# An antibody Fv against the Actinomycetes mini-circle protein

Mini-circle protein, the target: MPDDVARTPAVPSGTSLIGLLRHLAGVELNWFLWAYAGEGDEPWDDEPAVLDGDTVPAAAAAYRDAVRRADAVVLGCDDLERPGARSLRETAPPSMRWVLVHMIEETGRHAGHADILRELYDGSVGR

Starting Fv: VH: QVQLQESGGGLVQPRGSLKLSCAASGFTFSKSPMNWVRQAPGKGLEWVARIEPKFFGYATYYADSVRDRFTISRDDSQSMLYLQMNNLKTEDTGIYYCVRGNSLSPKYYWGQGTTLTVSS VL: DIQLTQSPSSLAVSAGEKVTMNCKSSQNLLNDEYEKNLLAWYRQKPGQSPKLLIYWAKKRYSGVPDRFTGSGSGTDFTLTISSVQAEDLAVYYCKQALGPWTFGGGTKLEIK

Structure prediction before any mutation:
């Protein structure tokens, strides 16, 4: 158990910020829409890194759109333990709870996604 | 059935121009990244260019050997991929393939290729 | 750019023999998010376009015979043909998809 990984801050360079935003947008669509909800026949391709002509506003807009679409899937889920349709890894389809926790770990710094997860956990307690 | 059909190849003189086309069907073209890959006679495969789908802003990527001379573009309403090639050189001679591929999906589809010959 | 080096550049074997060819990457090809090595193998028969054999380093594409096996991870990858058939006369390419696509130089397989 490498404690150093849990303590390392994620501080992307300016070039890495656009790439990170595009990557996180793809990961949102892939886990919530493609894997959990079973939407579409192929996952989104979230390779390659940022290139000339991309901008922080454009990448941020793509990320916000991905989060908005993922939120619709989350809000439609009434059982956090229900497995989704398929997996992006060589595993059984994960539950909504797993996907939500995984996305917390993946996004770390994205307050908007954390706020959505907080509301879901609070709402789950009330059923 | 996924189908990719390239067209527009031919014989062109050095410093000339040519536009290749690729008609796509059998998948959601507007969600797919698209690529051009070429192969010089008797040589290996060389990636040429890539264009992202609308979700990623139609971002484009080029091999150094073609940057500033080639322009990749797409028309999602017609499911068409294009490669505008300017200032052609003899080393651009080869078969050009339209390729659909997604690193997270096993569905890599190649067209049959269209041949470009750049010769004086 | 991620460089892929294939070896050997060519080889000749008799039908029924086992063949092993290698692809070495200048960078680790593991995508940590999805736990997949983004390395593919293609076969190109004379006069044909390339056809996918193996993806994610080790998964056989639909319709590919069991004699084709991909293995390896990180930077070192292997394609093995357990019992070569006459139809396997081709050039074999590896390709990475972690970054902008690059291909290995190819391994030409001839049947004696």
């Amino acid at each position: 158990m490498p404690d150093d990984v849990a303590r390392t801050p994620a501080v992307p360079s300016g070039t890495s910020l656009i790439g990170l935003l595009r990557h996180l947008a793809g990961v949102e669509l892939n886990w919530f829409l493609w894997a959990y909800a079973g939407e579409g026949d192929e996952p989104w391709d979230d390779e390659p890194a940022v290139l000339d002509g991309d901008t922080v506003p454009a990448a941020a807009a793509a990320y916000r759109d991905a989060v908005r679409r993922a939120d619709a899937v989350v809000l439609g889920c009434d059982d956090l333990e229900r497995p989704g349709a398929r997996s992006l890894r060589e595993t059984a389809p994960p539950s909504m709870r797993w996907v939500l926790v995984h996305m917390i770990e993946e996004t770390g710094r994205h307050a908007g996604h954390a706020d959505i997860l907080r509301e879901l956990y609070d709402g789950s307690v009330g059923r | 059935q996924v189908q990719l059909q390239e067209s527009g190849g031919g014989l062109v003189q050095p410093r000339g121009s040519l536009k290749l086309s690729c008609a796509a069907s059998g998948f959601t073209f507007s969600k797919s990244p698209m690529n051009w890959v070429r192969q010089a006679p008797g040589k290996g495969l060389e990636w040429v260019a890539r264009i992202e789908p609308k979700f990623f802003g139609y971002a484009t990527y080029y091999a150094d050997s073609v940057r500033d001379r080639f322009t990749i573009s797409r028309d999602d309403s017609q499911s068409m991929l294009y490669l505008q090639m300017n200032n052609l050189k003899t080393e651009d001679t080869g078969i050009y393939y339209c390729v659909r591929g997604n690193s997270l999906s096993p569905k890599y589809y190649w067209g049959q290729g269209t041949t470009l010959t750049v010769s004086s | 750019d991620i460089q892929l080096t294939q070896s050997p550049s060519s080889l000749a074997v008799s039908a029924g023999e086992k063949v092993t060819m290698n692809c070495k990457s200048s960078q680790n090809l593991l995508n940590d998010e999805y736990e997949k090595n983004l390395l593919a193998w293609y076969r190109q028969k004379p006069g044909q376009s390339p056809k996918l054999l193996i993806y994610w380093a080790k998964k056989r594409y639909s319709g590919v015979p069991d004699r084709f096996t991909g293995s390896g991870s990180g930077t070192d990858f292997t394609l093995t043909i357990s019992s070569v058939q006459a139809e396997d006369l081709a050039v074999y390419y590896c390709k990475q998809a972690l970054g902008p696509w690059t291909f290995g130089g190819g391994t030409k397989l001839e049947i004696k």

The site centred on an acidic target loop running from D41 to D54, together with neighbouring helices and a second loop at L88 to E90. Antibody residues carry HC or LC for heavy or light chain, and unprefixed residues are the target's. Numbering is sequential along each chain.

All structures and outcomes were computed, by comparing predicted interfaces, and none was measured. Each variant was made from the best design so far, the parent sequence, and judged against it.

## The light-chain loops and HC position 52

The first variant, LC G99->F, was predicted to enhance affinity. Glycine in this CDR-L3 position had no steady contact, whereas the phenylalanine lay against A49, plausibly adding some hydrophobic burial. A salt bridge also appeared between HC E52 and R22. This became the parent sequence.

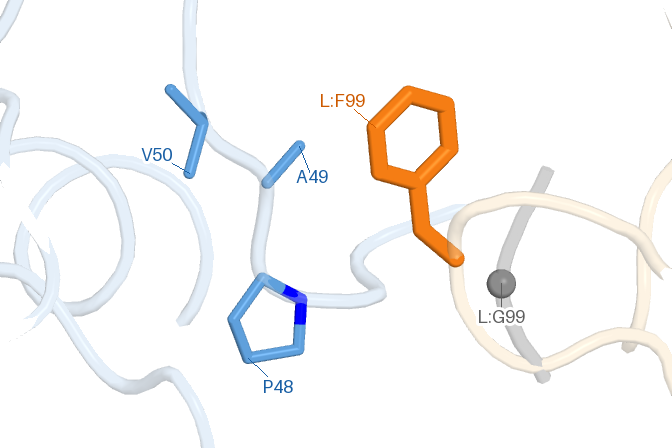
LC G99->F near P48, A49 and V50, with the old side chain gray, the new one orange and target residues blue. Each close-up shows one of several predicted models, with close polar atoms joined by dashes; the text goes by what most predictions agree on, which may be fewer bonds.

For LC E35->G, in CDR-L1, predicted binding was down. The glutamate had rested against R89 and formed a salt bridge with it. Glycine offered neither the charge nor the surface, which probably explained the loss, and the glutamate stayed.

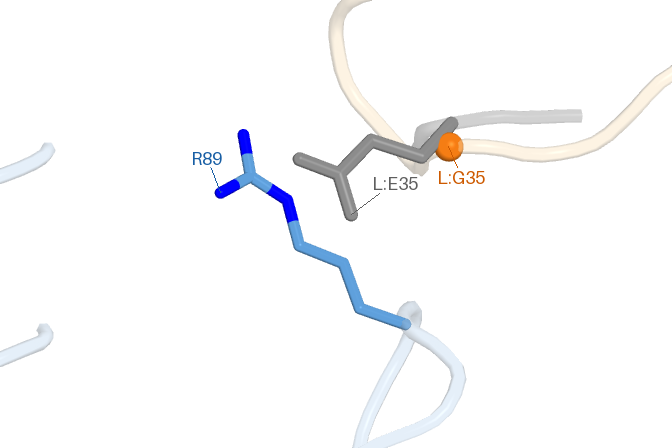
LC E35->G beside R89.

HC E52->Q, in CDR-H2, yielded a binder expected to grip about as firmly as the parent sequence. The glutamine gave up the R22 salt bridge and hydrogen-bonded to D45, while HC F56 also shifted from R22 to D45. The new contacts may have offset those lost, so a charge here seemed dispensable. The change was not kept.

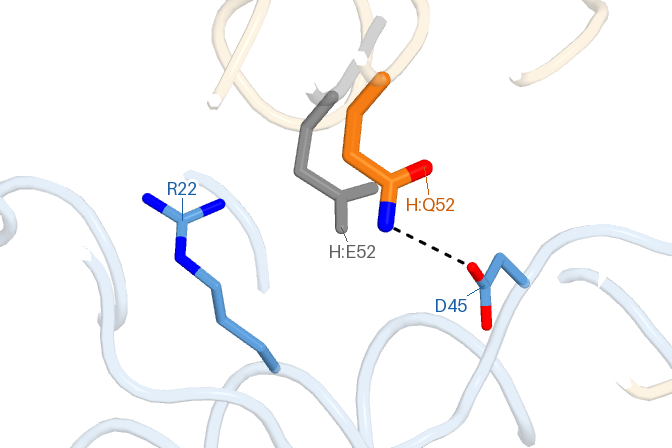
HC E52->Q with R22 and D45.

Per the model, LC Y34->D lowered affinity sharply. The CDR-L1 tyrosine had hydrogen-bonded to N30 and D46 and nestled against W31, D46 and L88. The variant could not be placed reliably on the target and was dropped. A likely reason is that aspartate removed the ring and brought a negative charge close to D46.

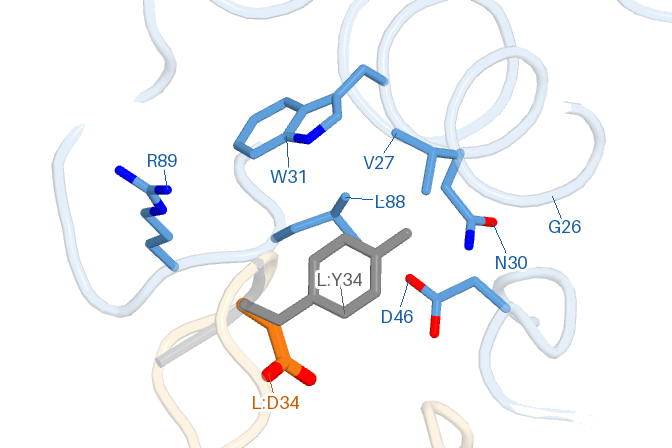
LC Y34->D among N30, W31, D46 and L88.

## CDR-H3 and CDR-L3 along the acidic loop

The HC G101->T variant was expected to bind more tightly than the parent sequence. Both glycine and threonine only grazed D45, so direct contacts did not explain the gain. Elsewhere HC K107 gained a salt bridge to D41 and LC Y34 lost its packing on W31, perhaps through a small adjustment of the loops. The threonine was carried forward.

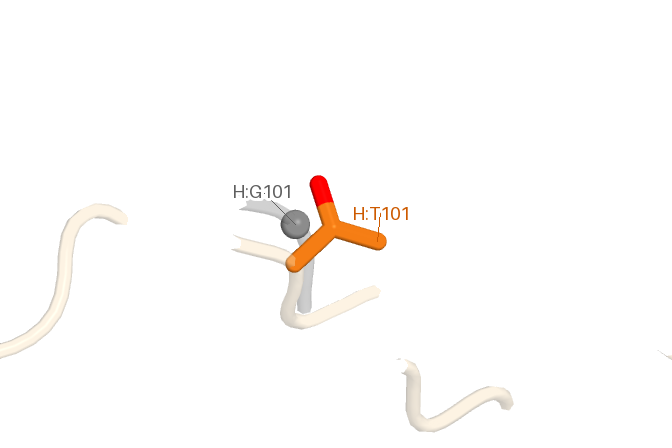
HC G101->T, with no target residue close enough to draw.

The form combining HC N102->Y and LC F99->V performed worse than the parent sequence in the prediction. Tyrosine preserved the asparagine's hydrogen bond to the P43 backbone and its packing on D45, but neighbouring HC S103 lost its hydrogen bonds to D45 and turned to E47. The valine gave up A49 and merely brushed E47. Either change could have been responsible, and neither was kept.

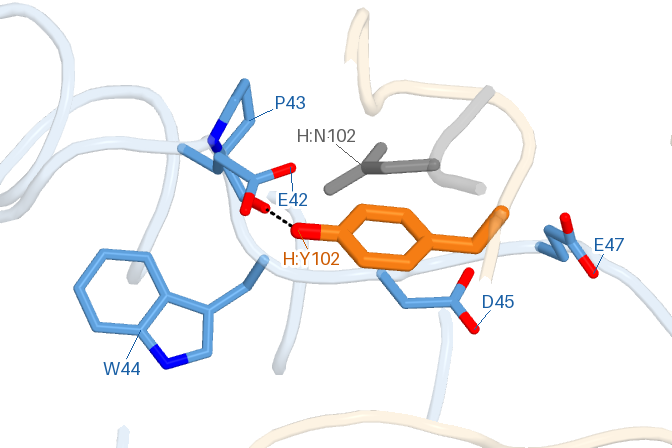
HC N102->Y beside P43, W44 and D45.

## The surface around R22 and E47

Together, HC E52->D, HC P53->F, HC G57->S and LC D32->S were predicted to enhance affinity. The shorter HC D52 still paired with R22, though it no longer packed against it. HC F53 and HC S57 made glancing contacts with W44 and A58, where their predecessors had no steady partner, and LC S32 skimmed R89 as the aspartate had. HC Y61 gained a hydrogen bond to R22, while HC R50 lost its salt bridge to D45. No single change could be credited, and all four entered the parent sequence.

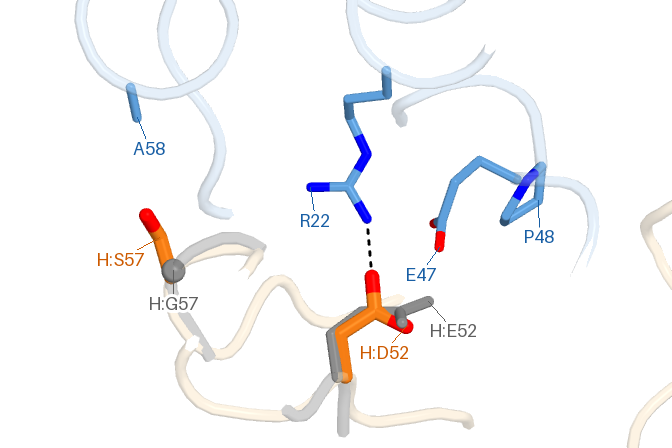
HC E52->D and HC G57->S with R22, E47, P48 and A58.

With HC D52->E and LC F99->G, both returns to the starting residue, computed binding was up. The longer glutamate lay against R22 as well as pairing with it, while glycine surrendered most of the ring's contact with P48. HC R50 regained its salt bridge to D45, and LC W101 settled against E47. Both changes were kept. Their contributions could not be separated, but the phenylalanine that helped earlier was evidently unnecessary in this setting.

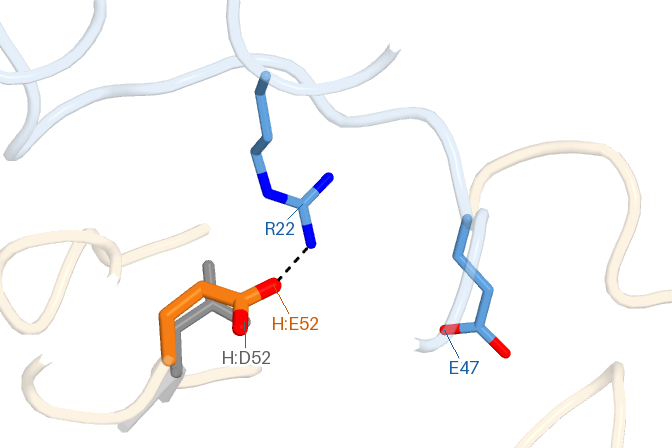
HC D52->E with R22 and E47.

HC R50->E, LC S32->Q, LC G99->P and LC P100->T yielded a binder predicted to grip far less firmly. No trustworthy arrangement of the complex emerged, and the set was discarded. HC R50 had formed salt bridges with D45 and E47, whereas the light-chain residues had only grazed R89 or P48. Reversing a charge against the acidic loop was the obvious suspect, although moving a proline within CDR-L3 could also have reshaped that loop.

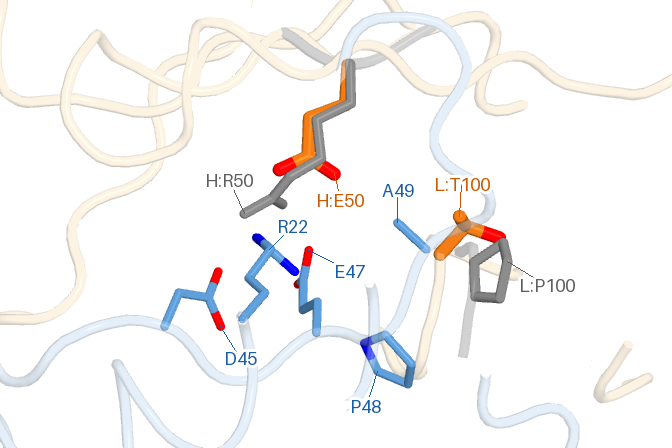
HC R50->E and LC P100->T laid onto the parent's pose, near D45, E47 and P48.

According to the model, HC E52->R alone lowered affinity. The arginine left R22, hydrogen-bonded to the D45 backbone and leaned on L51. Other CDR-H2 residues picked up hydrogen bonds to R22, but HC F55, HC F56 and HC A59 lost packing on D65, A62 and D54, respectively. Since neutral glutamine had been tolerated earlier, the trouble was probably a long, positive side chain near R22 unsettling the loop. The parent sequence stood.

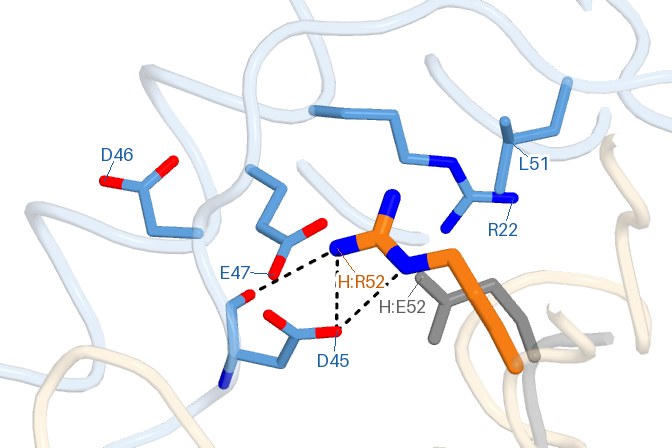
HC E52->R with R22, D45 and L51.

The variant pairing HC E52->R with LC S32->D was expected to bind less tightly than the parent sequence. This time the arginine formed a salt bridge with D45 and touched V50, in place of the glutamate's hold on R22. HC F55 and HC F56 again lost D65 and A62, and HC Y61 lost L51. LC D32, like the serine, hardly reached R89 and provided no rescue. Neither change was retained.

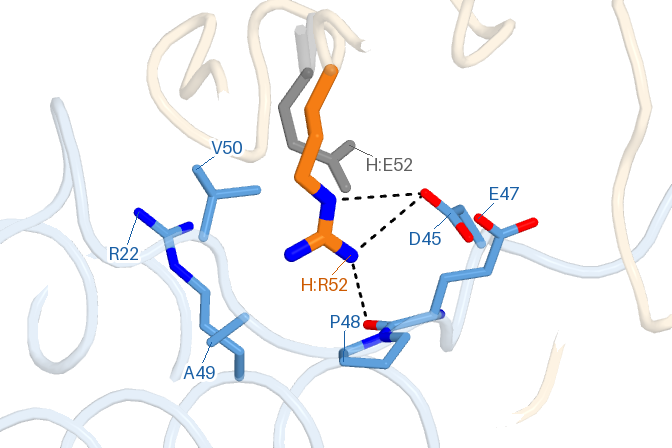
HC E52->R with R22, D45 and V50.

## CDR-L1 against the helices

The LC E33->L form performed far worse than the parent sequence in the prediction. Leucine kept the packing on V27 and the backbone hydrogen bond to R89, and it removed a negative charge from beside E106. It could not, however, make the glutamate's hydrogen bonds to W31 and H102. Those apparently outweighed any repulsion, and the glutamate stayed.

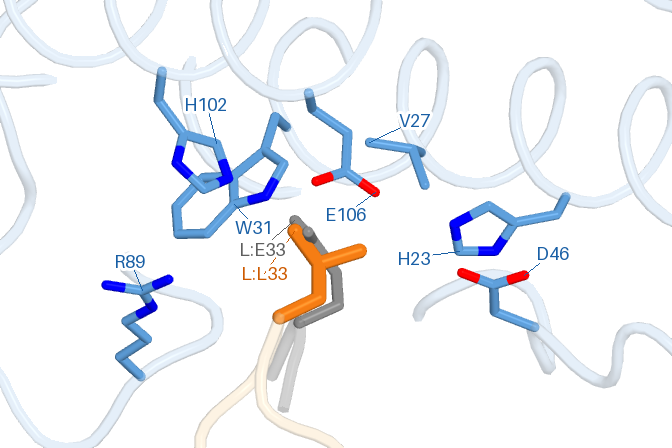
LC E33->L among target residues V27, W31, R89, H102 and E106.

## The P43 to E47 stretch and its surroundings

HC N102->S was predicted to reduce affinity greatly. Serine hydrogen-bonded to D45 but lost the asparagine's bond to the P43 backbone, presumably being too short to reach it. HC F55 also came away from W44, HC F56 from A62 and LC N31 from D46, suggesting that the asparagine helped seat the wider interface. The change was rejected.

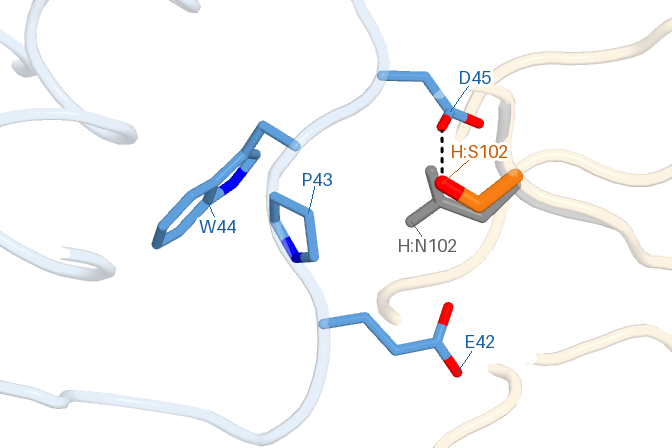
HC N102->S beside E42, P43, W44 and D45.

For HC F55->Y with HC N102->G, modelled binding was down steeply, with no dependable placement of the antibody. The phenylalanine had sat among L29, W44, A62 and D65, where an added hydroxyl might fit poorly. Glycine removed the side chain that bonded to P43, which, given the serine result, might have been enough by itself. The tyrosine could not be judged separately, and both changes were dropped.

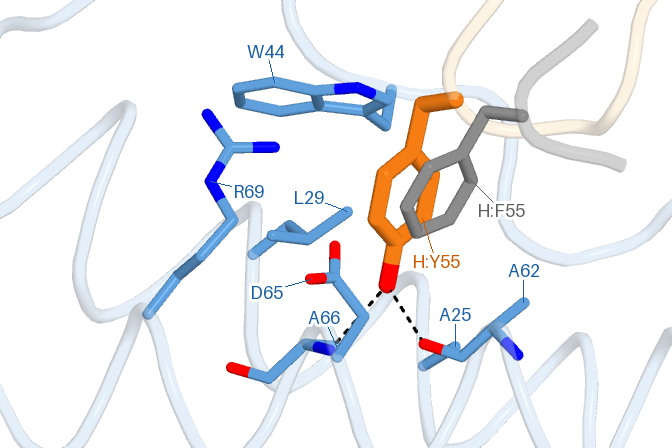
HC F55->Y among L29, W44, A62 and D65.

LC W101->S yielded a binder expected to hold the target much less firmly. The CDR-L3 tryptophan had both covered E47 and hydrogen-bonded to it, while serine made no lasting contact. The salt bridge from HC E52 to R22 and some CDR-H2 packing also disappeared, so the indole may have supported the heavy chain's position too. The tryptophan stayed.

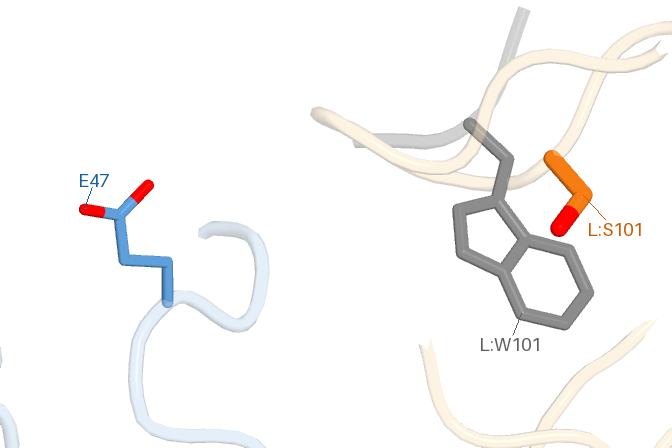
LC W101->S beside E47.

Per the model, combining HC E52->D, HC N102->E, LC Y34->Q and LC G99->R lowered affinity severely. The complex was too uncertain to read new contacts from. The parent residues had engaged R22, P43 and D45, the patch of N30, D46 and L88, and, faintly, P48. Placing an acid beside D45 and removing the tyrosine ring were plausible causes, but neither was isolated. The parent sequence was unchanged.

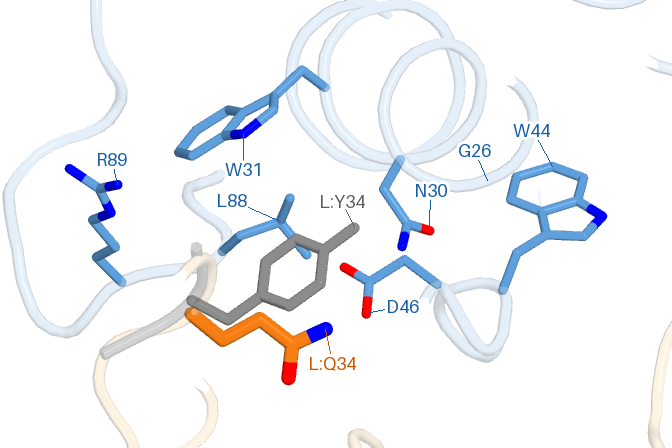
LC Y34->Q among N30, W31, D46 and L88.

## The whole interface

The best design was the one reached through HC D52->E and LC F99->G. It differed from the start by HC P53->F, HC G57->S, HC G101->T and LC D32->S, and was predicted to bind far better, with a confidently modelled interface.

Final Fv: VH: QVQLQESGGGLVQPRGSLKLSCAASGFTFSKSPMNWVRQAPGKGLEWVARIEFKFFSYATYYADSVRDRFTISRDDSQSMLYLQMNNLKTEDTGIYYCVRTNSLSPKYYWGQGTTLTVSS VL: DIQLTQSPSSLAVSAGEKVTMNCKSSQNLLNSEYEKNLLAWYRQKPGQSPKLLIYWAKKRYSGVPDRFTGSGSGTDFTLTISSVQAEDLAVYYCKQALGPWTFGGGTKLEIK

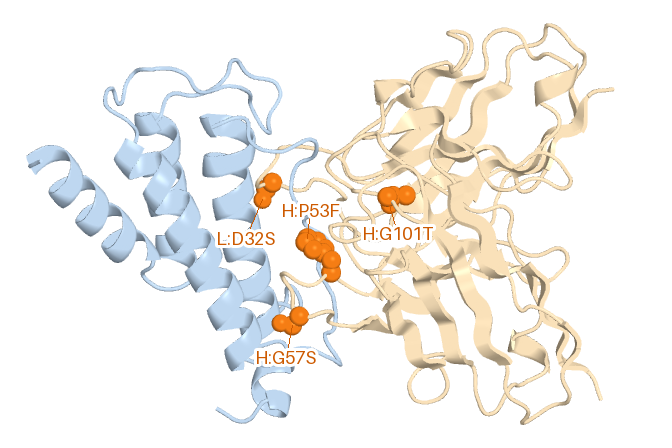
The final complex, with the target pale blue, the binder pale orange and side chains that differ from the start as orange spheres.

The predictions favored a binder that met the acidic loop with positive charge: HC R50 at D45 and E47, HC R100 at E42, HC K107 at D41 and HC R67 at D52, though none of these was tested alone. They also favored well-placed hydrogen bonds, from asparagine at HC 102 to the P43 backbone, from HC S103 to D45, and from glutamate at LC 33 to W31 and H102. Glutamates suited the target's arginines, LC E35 facing R89 and HC E52 facing R22, although glutamine was tolerated at the latter.

Aromatic side chains supplied much of the packing. LC Y34 and LC W101 each combined a ring with a hydrogen bond, while HC F53, HC F55, HC F56 and HC Y61 covered W44, the adjoining helices and A49 to L51. The predictions argued against arginine at HC 52, against shrinking HC N102, LC Y34, LC E35 or LC W101, against leucine at LC 33 and, less directly, against new acids facing the acidic loop. The changes that lasted all lay at positions that had made little or no contact, around a core of contacts left intact.